A proline at the start of a short helical turn, flanked by two acidic residues, is the landmark of this site on a KEOPS complex subunit from a Thermoprotei archaeon. The binder is an antibody Fv with a heavy chain (HC) and a light chain (LC). All structures and binding effects described here are computed, not measured.

Target: MEISLTIRVDAASTLVAKALSEALEPDNVQLPERVQLAVRVRGEILEISLRSSDIGSLLNTMNDILSCLQPALKLSLKHS

Starting design: VH: EVQLVESGGGLIQPGGSLRLSCVVSGFTVSDHGISWIRQAPGKGLEWVSVIRKKGGILYADSVKGRFTISRDSSQNTLYLQMNSLRAEDTAVYYCARQGRYIDAWGQGTLVTVSS VL: DIQMTQSPSPLSASVGDRVTITCQASQDFIGYLNWYQQKPGKAPKLLIHDYDDLYAGVPSRFSGSGSGTDFTFTISSLQPEDIATYYCQQNTYRGSTFGGGTKVEIK

Numbering runs sequentially along each chain. Binder residues carry HC or LC, and residues without a prefix belong to the target. At the start, the HC faces the region around that proline, P26, while the LC reaches the loop at L31 and the strands bearing R40 and R51.

## Variant 1: HC K53Q

HC K53, in CDR-H2, lies against D27 and hydrogen-bonds to D27 and N28. The glutamine form is predicted to grip the target about as tightly. It keeps only the packing on D27, suggesting that those hydrogen bonds add little. The starting design stays.

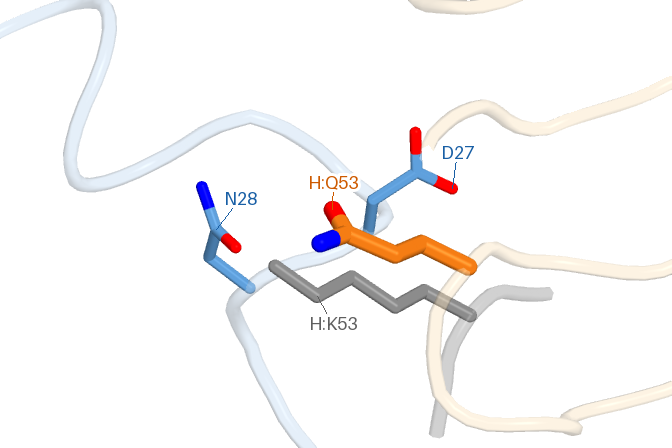
HC K53Q beside target D27 and N28, with the old side chain gray, the new one orange and target residues blue. Throughout, dashed lines are the polar contacts of just the one model drawn; a bond that most other predictions lack is treated as absent in the text.

## Variant 2: HC R100K

HC R100, in CDR-H3, forms a salt bridge with E25, packs against E25 and P26, and bonds to the S21 backbone. The lysine variant is modelled as neither the stronger nor the weaker binder. It loses the salt bridge but touches P26 and bonds to S21 and the V39 backbone, which may compensate. Arginine is retained.

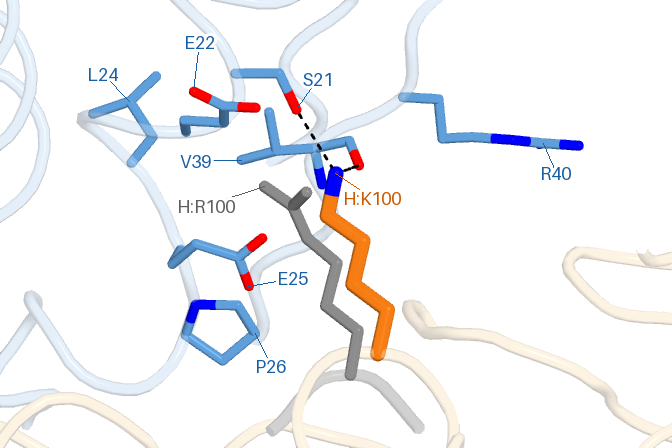
HC R100K with target S21, E25, P26 and V39.

## Variant 3: HC R52F

HC R52, in CDR-H2, rests on P26. Predicted affinity with phenylalanine improves on the starting design. The ring only grazes D27, and several polar contacts elsewhere disappear, so the contacts do not explain the gain. This becomes the best design so far.

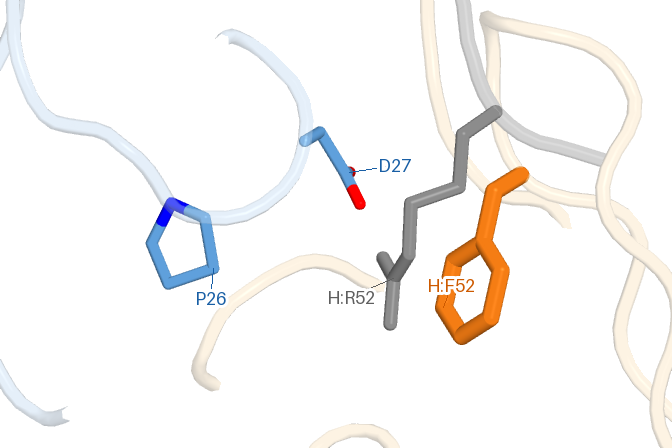
HC R52F near target P26 and D27.

## Variant 4: LC G31A

LC G31, in CDR-L1, hardly reaches A38. With alanine, the modelled association seems to hold. A backbone hydrogen bond to R40 appears while HC contacts around D27 reshuffle. There is apparently room for a methyl group but no reward for it, and glycine stays.

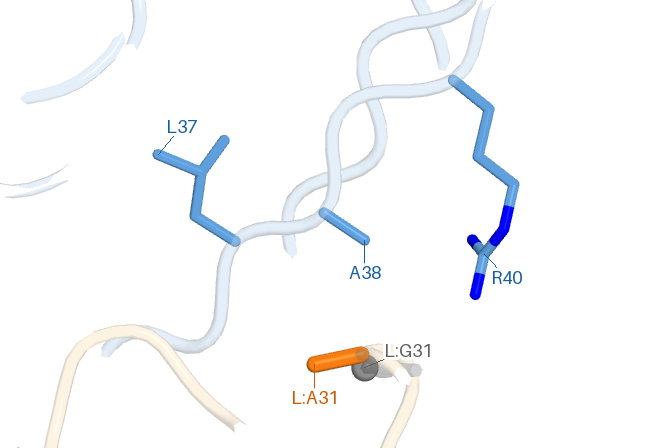
LC G31A with target L37, A38 and R40.

## Variant 5: LC Y32I and LC R94G

LC Y32, in CDR-L1, covers A38 and bonds to the V39 backbone. LC R94, in CDR-L3, now lies along L31 and E33, bonding to the backbone of L31, P32, E33 and V35. Under these changes, the interface is predicted to become far weaker. No reliable pose emerges. Neither replacement has a side chain that can hydrogen-bond, but the blame cannot be divided, and both are dropped.

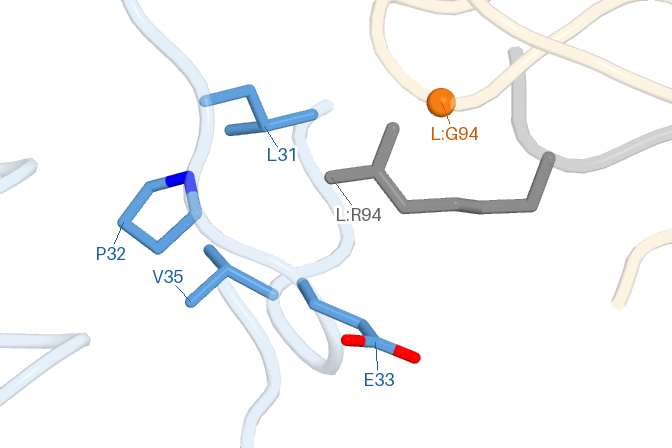
LC R94G by target L31, P32, E33 and V35.

## Variant 6: HC R100Y

HC R100 bonds to S21 and pairs with E25. Given tyrosine, the variant is expected to roughly equal the best design so far. The ring merely brushes S21, E25 and V39, while HC K53 takes up a salt bridge with E25, perhaps covering the loss. The change is not kept.

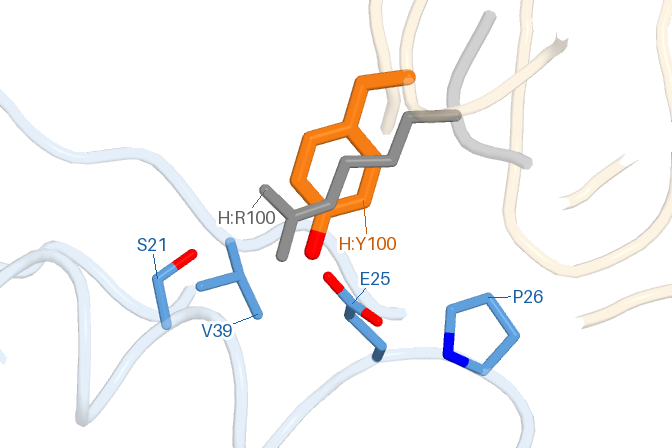
HC R100Y among target S21, E25, P26 and V39.

## Variant 7: LC D50E

LC D50, in CDR-L2, sits against R40 and forms a salt bridge with it. The glutamate form is predicted to hold the target about as tightly. The longer acid makes only faint contact with V39 and R40, so this salt bridge appears dispensable. Aspartate remains.

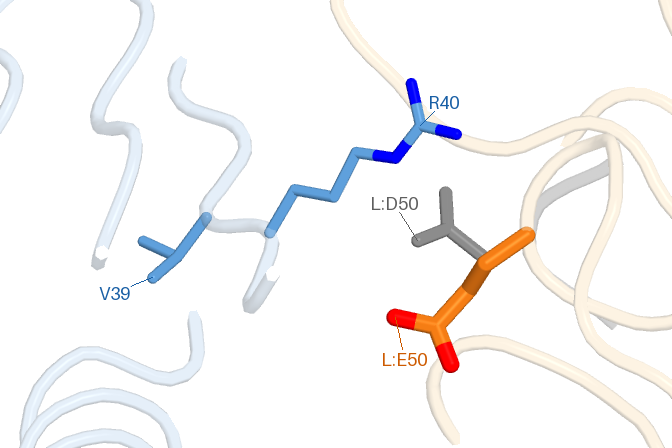
LC D50E next to target V39 and R40.

## Variant 8: HC R100G and LC F29I

HC R100 engages S21 and E25, while LC F29, in CDR-L1, skims Q36 and R51. This variant is computed to be much the weaker binder, and it has no dependable pose. Glycine might loosen CDR-H3, or branched isoleucine might distort CDR-L1; the pair does not tell us which. Neither goes forward.

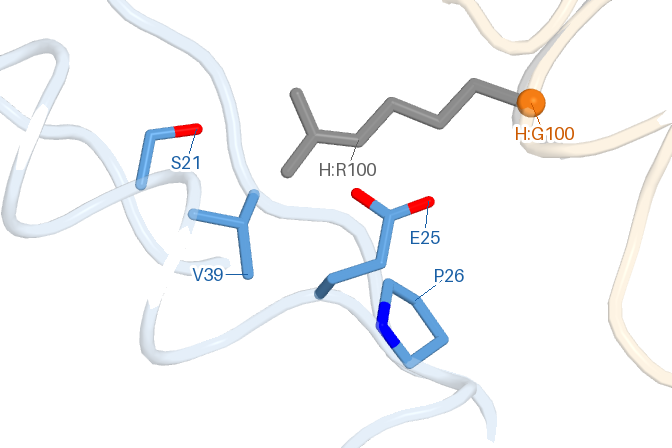
HC R100G, laid onto the earlier design's pose, with target S21, E25, P26 and V39.

## Variant 9: LC D50F and LC R94M

LC D50 pairs with R40, and LC R94 bonds to the loop backbone between L31 and V35. Predicted affinity declines from the best design so far. LC F50 packs against V39 and R40 and makes a backbone bond to R40, but LC M94 scarcely reaches E33. Losing hold of the loop is a plausible cause, though the phenylalanine may contribute. Both are discarded.

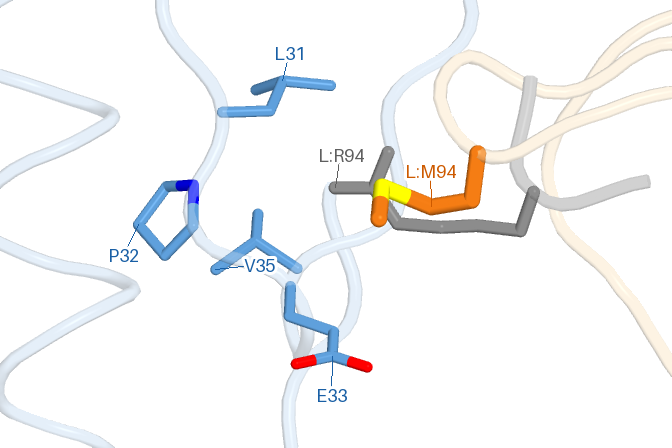
LC R94M facing target L31, P32, E33 and V35.

## Variant 10: LC R94H

LC R94 lies against L31 and E33 as well as bonding to the loop backbone. With histidine, the modelled association seems to improve. LC H94 keeps that packing and bonds to the backbone of P32 and V35. A compact polar ring may satisfy the loop while giving up less flexibility than arginine must. The change joins HC R52F in the best design so far.

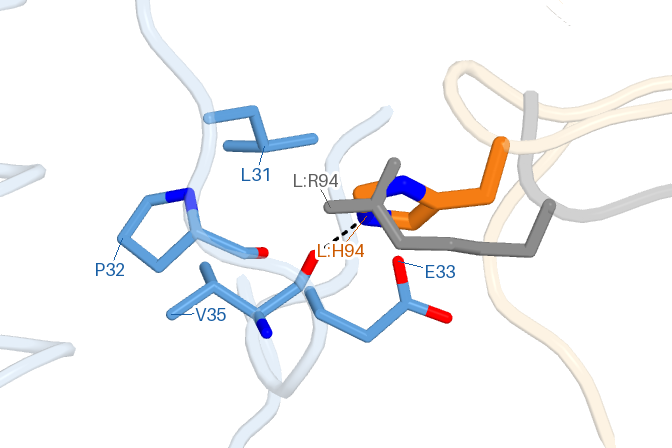
LC R94H against target L31, P32, E33 and V35.

## Variant 11: LC Y93K

LC Y93, in CDR-L3, nestles among P26, L31 and L37 and bonds to the L24 backbone. Under this change, the interface is expected to become much weaker. Lysine still touches P26 and L31 and bonds to the P26 backbone, but loses L24 and L37. A slim, charged chain probably fills this nonpolar patch poorly, and tyrosine stays.

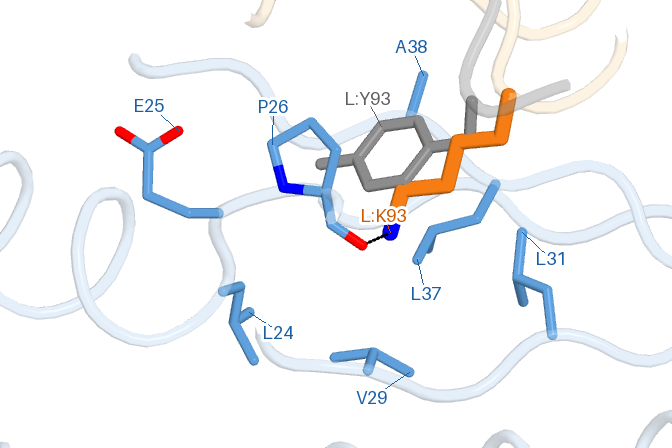
LC Y93K amid target L24, P26, L31 and L37.

## Variant 12: LC D28E and LC I30V

In CDR-L1, LC D28 makes a salt bridge and a backbone bond with R51. LC I30 makes a backbone bond to Q36 and spans Q36, L37, A38, S49 and R51. The variant is expected to roughly match the best design so far. Glutamate keeps the salt bridge and valine keeps all of isoleucine's contacts, as suits such conservative swaps. Neither is adopted.

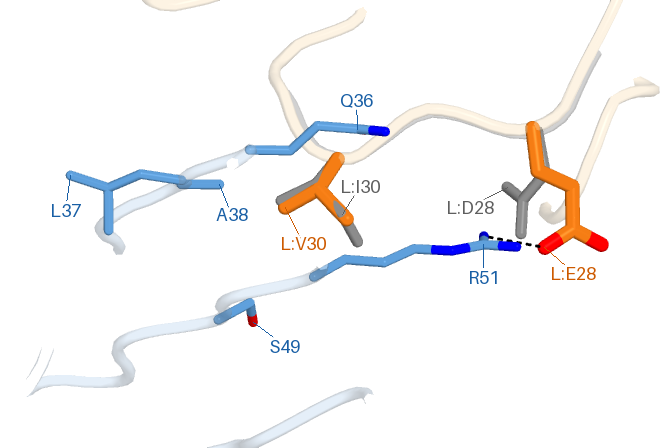
LC D28E and LC I30V with target Q36, L37, A38, S49 and R51.

## Variant 13: HC G56K and LC F29M

HC G56, in CDR-H2, is only just in reach of D27, and LC F29 only skims Q36 and R51. The doubly changed form is predicted to grip the target more tightly. HC K56 lies against D27 and makes a backbone bond to it, while LC M29 settles on Q36. Nearby, LC I30 gains L50 and LC Y32 gains R40. Positive charge near an acid and a more adaptable side chain in CDR-L1 could each help. Both are carried forward.

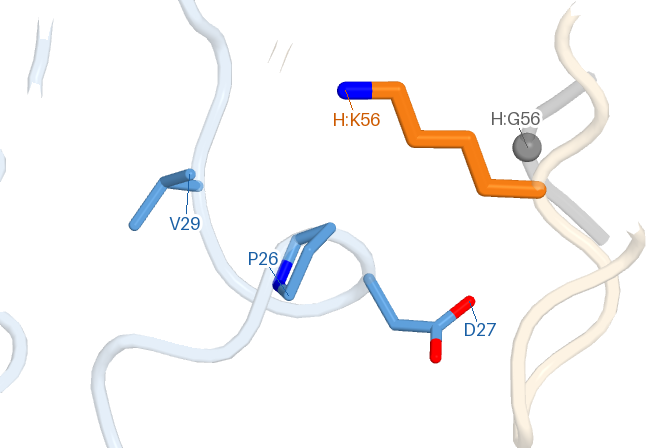
HC G56K near target P26, D27 and V29.

## Variant 14: LC D28E

LC D28 holds R51 through a salt bridge and a backbone bond. Changed here alone, it gives a binder modelled as neither stronger nor weaker. Glutamate trades the backbone bond for packing and keeps the salt bridge, so either acid seems to serve. Aspartate stays.

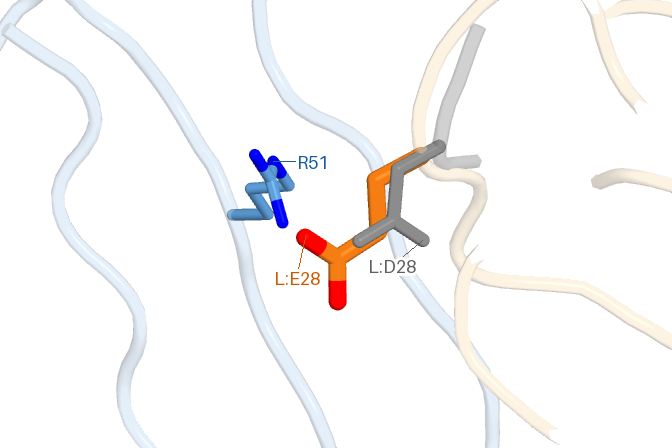
LC D28E opposite target R51.

## Variant 15: HC I102F and LC I30L

HC I102, in CDR-H3, has no lasting contact with the target. LC I30 bonds to Q36 and covers L37, A38 and S49 through R51. Predicted affinity falls far below the best design so far. HC F102 also makes no lasting contact. LC L30 touches Q36, A38 and R40 but leaves the S49 strand, and LC D28 loses its salt bridge. Leucine's different branching may fit poorly, though the HC change could share the blame. Both are dropped.

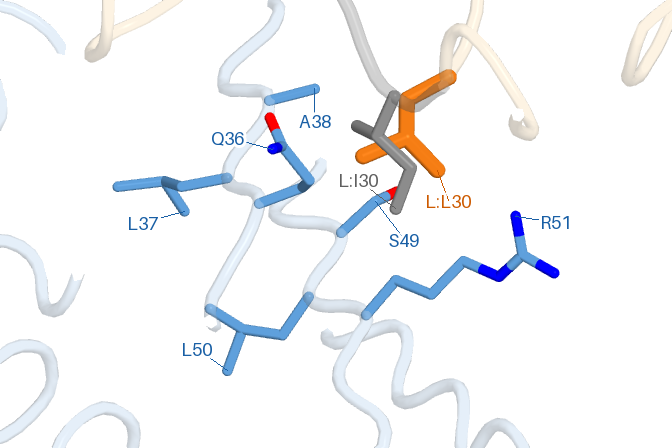
LC I30L over target Q36, L37, A38, S49, L50 and R51.

## Variant 16: HC R100W and LC D28E

HC R100 now bonds to S21 and the V39 backbone, and LC D28 pairs with R51. With both changed, the modelled association seems to hold. Tryptophan rests on P26 and glutamate keeps the salt bridge. HC position 100 apparently accepts quite different large side chains. Neither change is kept.

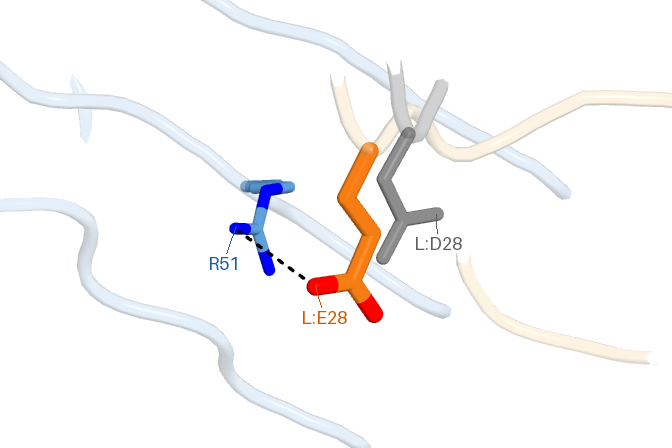
LC D28E with target R51.

## Variant 17: HC I102F and LC D28E

HC I102 stands clear of the target, while LC D28 binds R51. Under this pair, the interface is predicted to become weaker. The R51 salt bridge survives and HC F102 remains out of contact, but HC F52 leaves P26 and HC K53 loses E25. Since LC D28E alone is neutral, phenylalanine is the likely cause, perhaps by crowding neighboring loops. The pair is set aside.

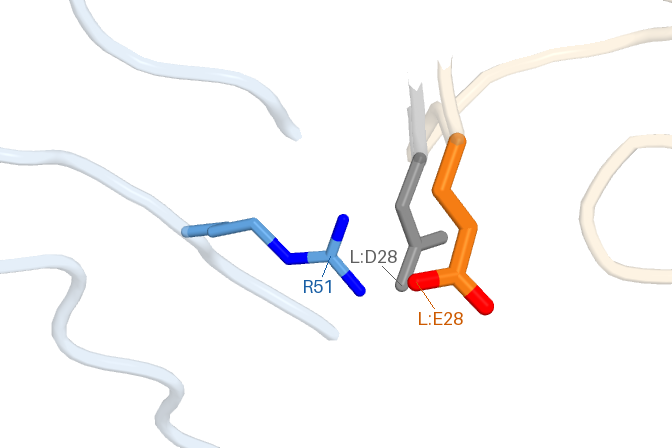
LC D28E alongside target R51.

## Variant 18: HC K56R and LC Y93N

HC K56 contacts D27. LC Y93 bonds to the L24 backbone and packs among P26, V29, L31 and L37. The variant is expected to fall far short of the best design so far. HC R56 makes no steady contact. LC N93 bonds to the backbone of V35 and L37 but packs only against L31. Losing the ring probably hurts, as with LC Y93K, although the arginine's share is unknown. Neither is adopted.

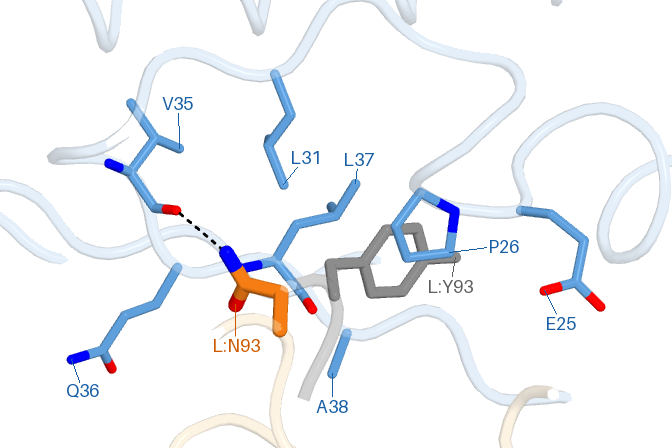
LC Y93N among target P26, L31, V35 and L37.

## The resulting design

The overall best is variant 13, carrying HC R52F, HC G56K, LC F29M and LC R94H. It is predicted to bind far better than the starting design, with a confidently modelled interface.

Final design: VH: EVQLVESGGGLIQPGGSLRLSCVVSGFTVSDHGISWIRQAPGKGLEWVSVIFKKGKILYADSVKGRFTISRDSSQNTLYLQMNSLRAEDTAVYYCARQGRYIDAWGQGTLVTVSS VL: DIQMTQSPSPLSASVGDRVTITCQASQDMIGYLNWYQQKPGKAPKLLIHDYDDLYAGVPSRFSGSGSGTDFTFTISSLQPEDIATYYCQQNTYHGSTFGGGTKVEIK

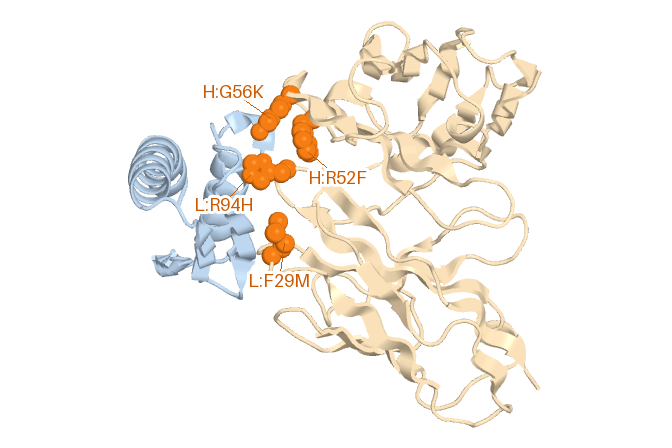
The whole final complex, with the target pale blue, the binder pale orange and side chains that differ from the start as orange spheres.

## What this target wants

The predictions favor an aromatic ring on the nonpolar patch of P26, V29, L31 and L37, supplied by LC Y93. They favor a compact hydrogen-bonding side chain at LC 94, ideally histidine, for the neighboring loop. Across the strands, isoleucine or valine suits LC 30, and LC Y32 is worth keeping, though it is never tested alone.

Around P26 and D27, the models prefer phenylalanine at HC 52. Lysine at HC 56 and methionine at LC 29 are favored as a pair.

Individual salt bridges appear more negotiable. Either acid serves at LC 28 or LC 50, HC 53 accepts glutamine, and HC 100 tolerates lysine, tyrosine or tryptophan.

The predictions argue against lysine at LC 93 and phenylalanine at HC 102, even though the latter lies off the interface. Changes seen only in losing pairs deserve caution: glycine at HC 100, arginine at HC 56, isoleucine at LC 29 or 32, leucine at LC 30, phenylalanine at LC 50, asparagine at LC 93, and glycine or methionine at LC 94.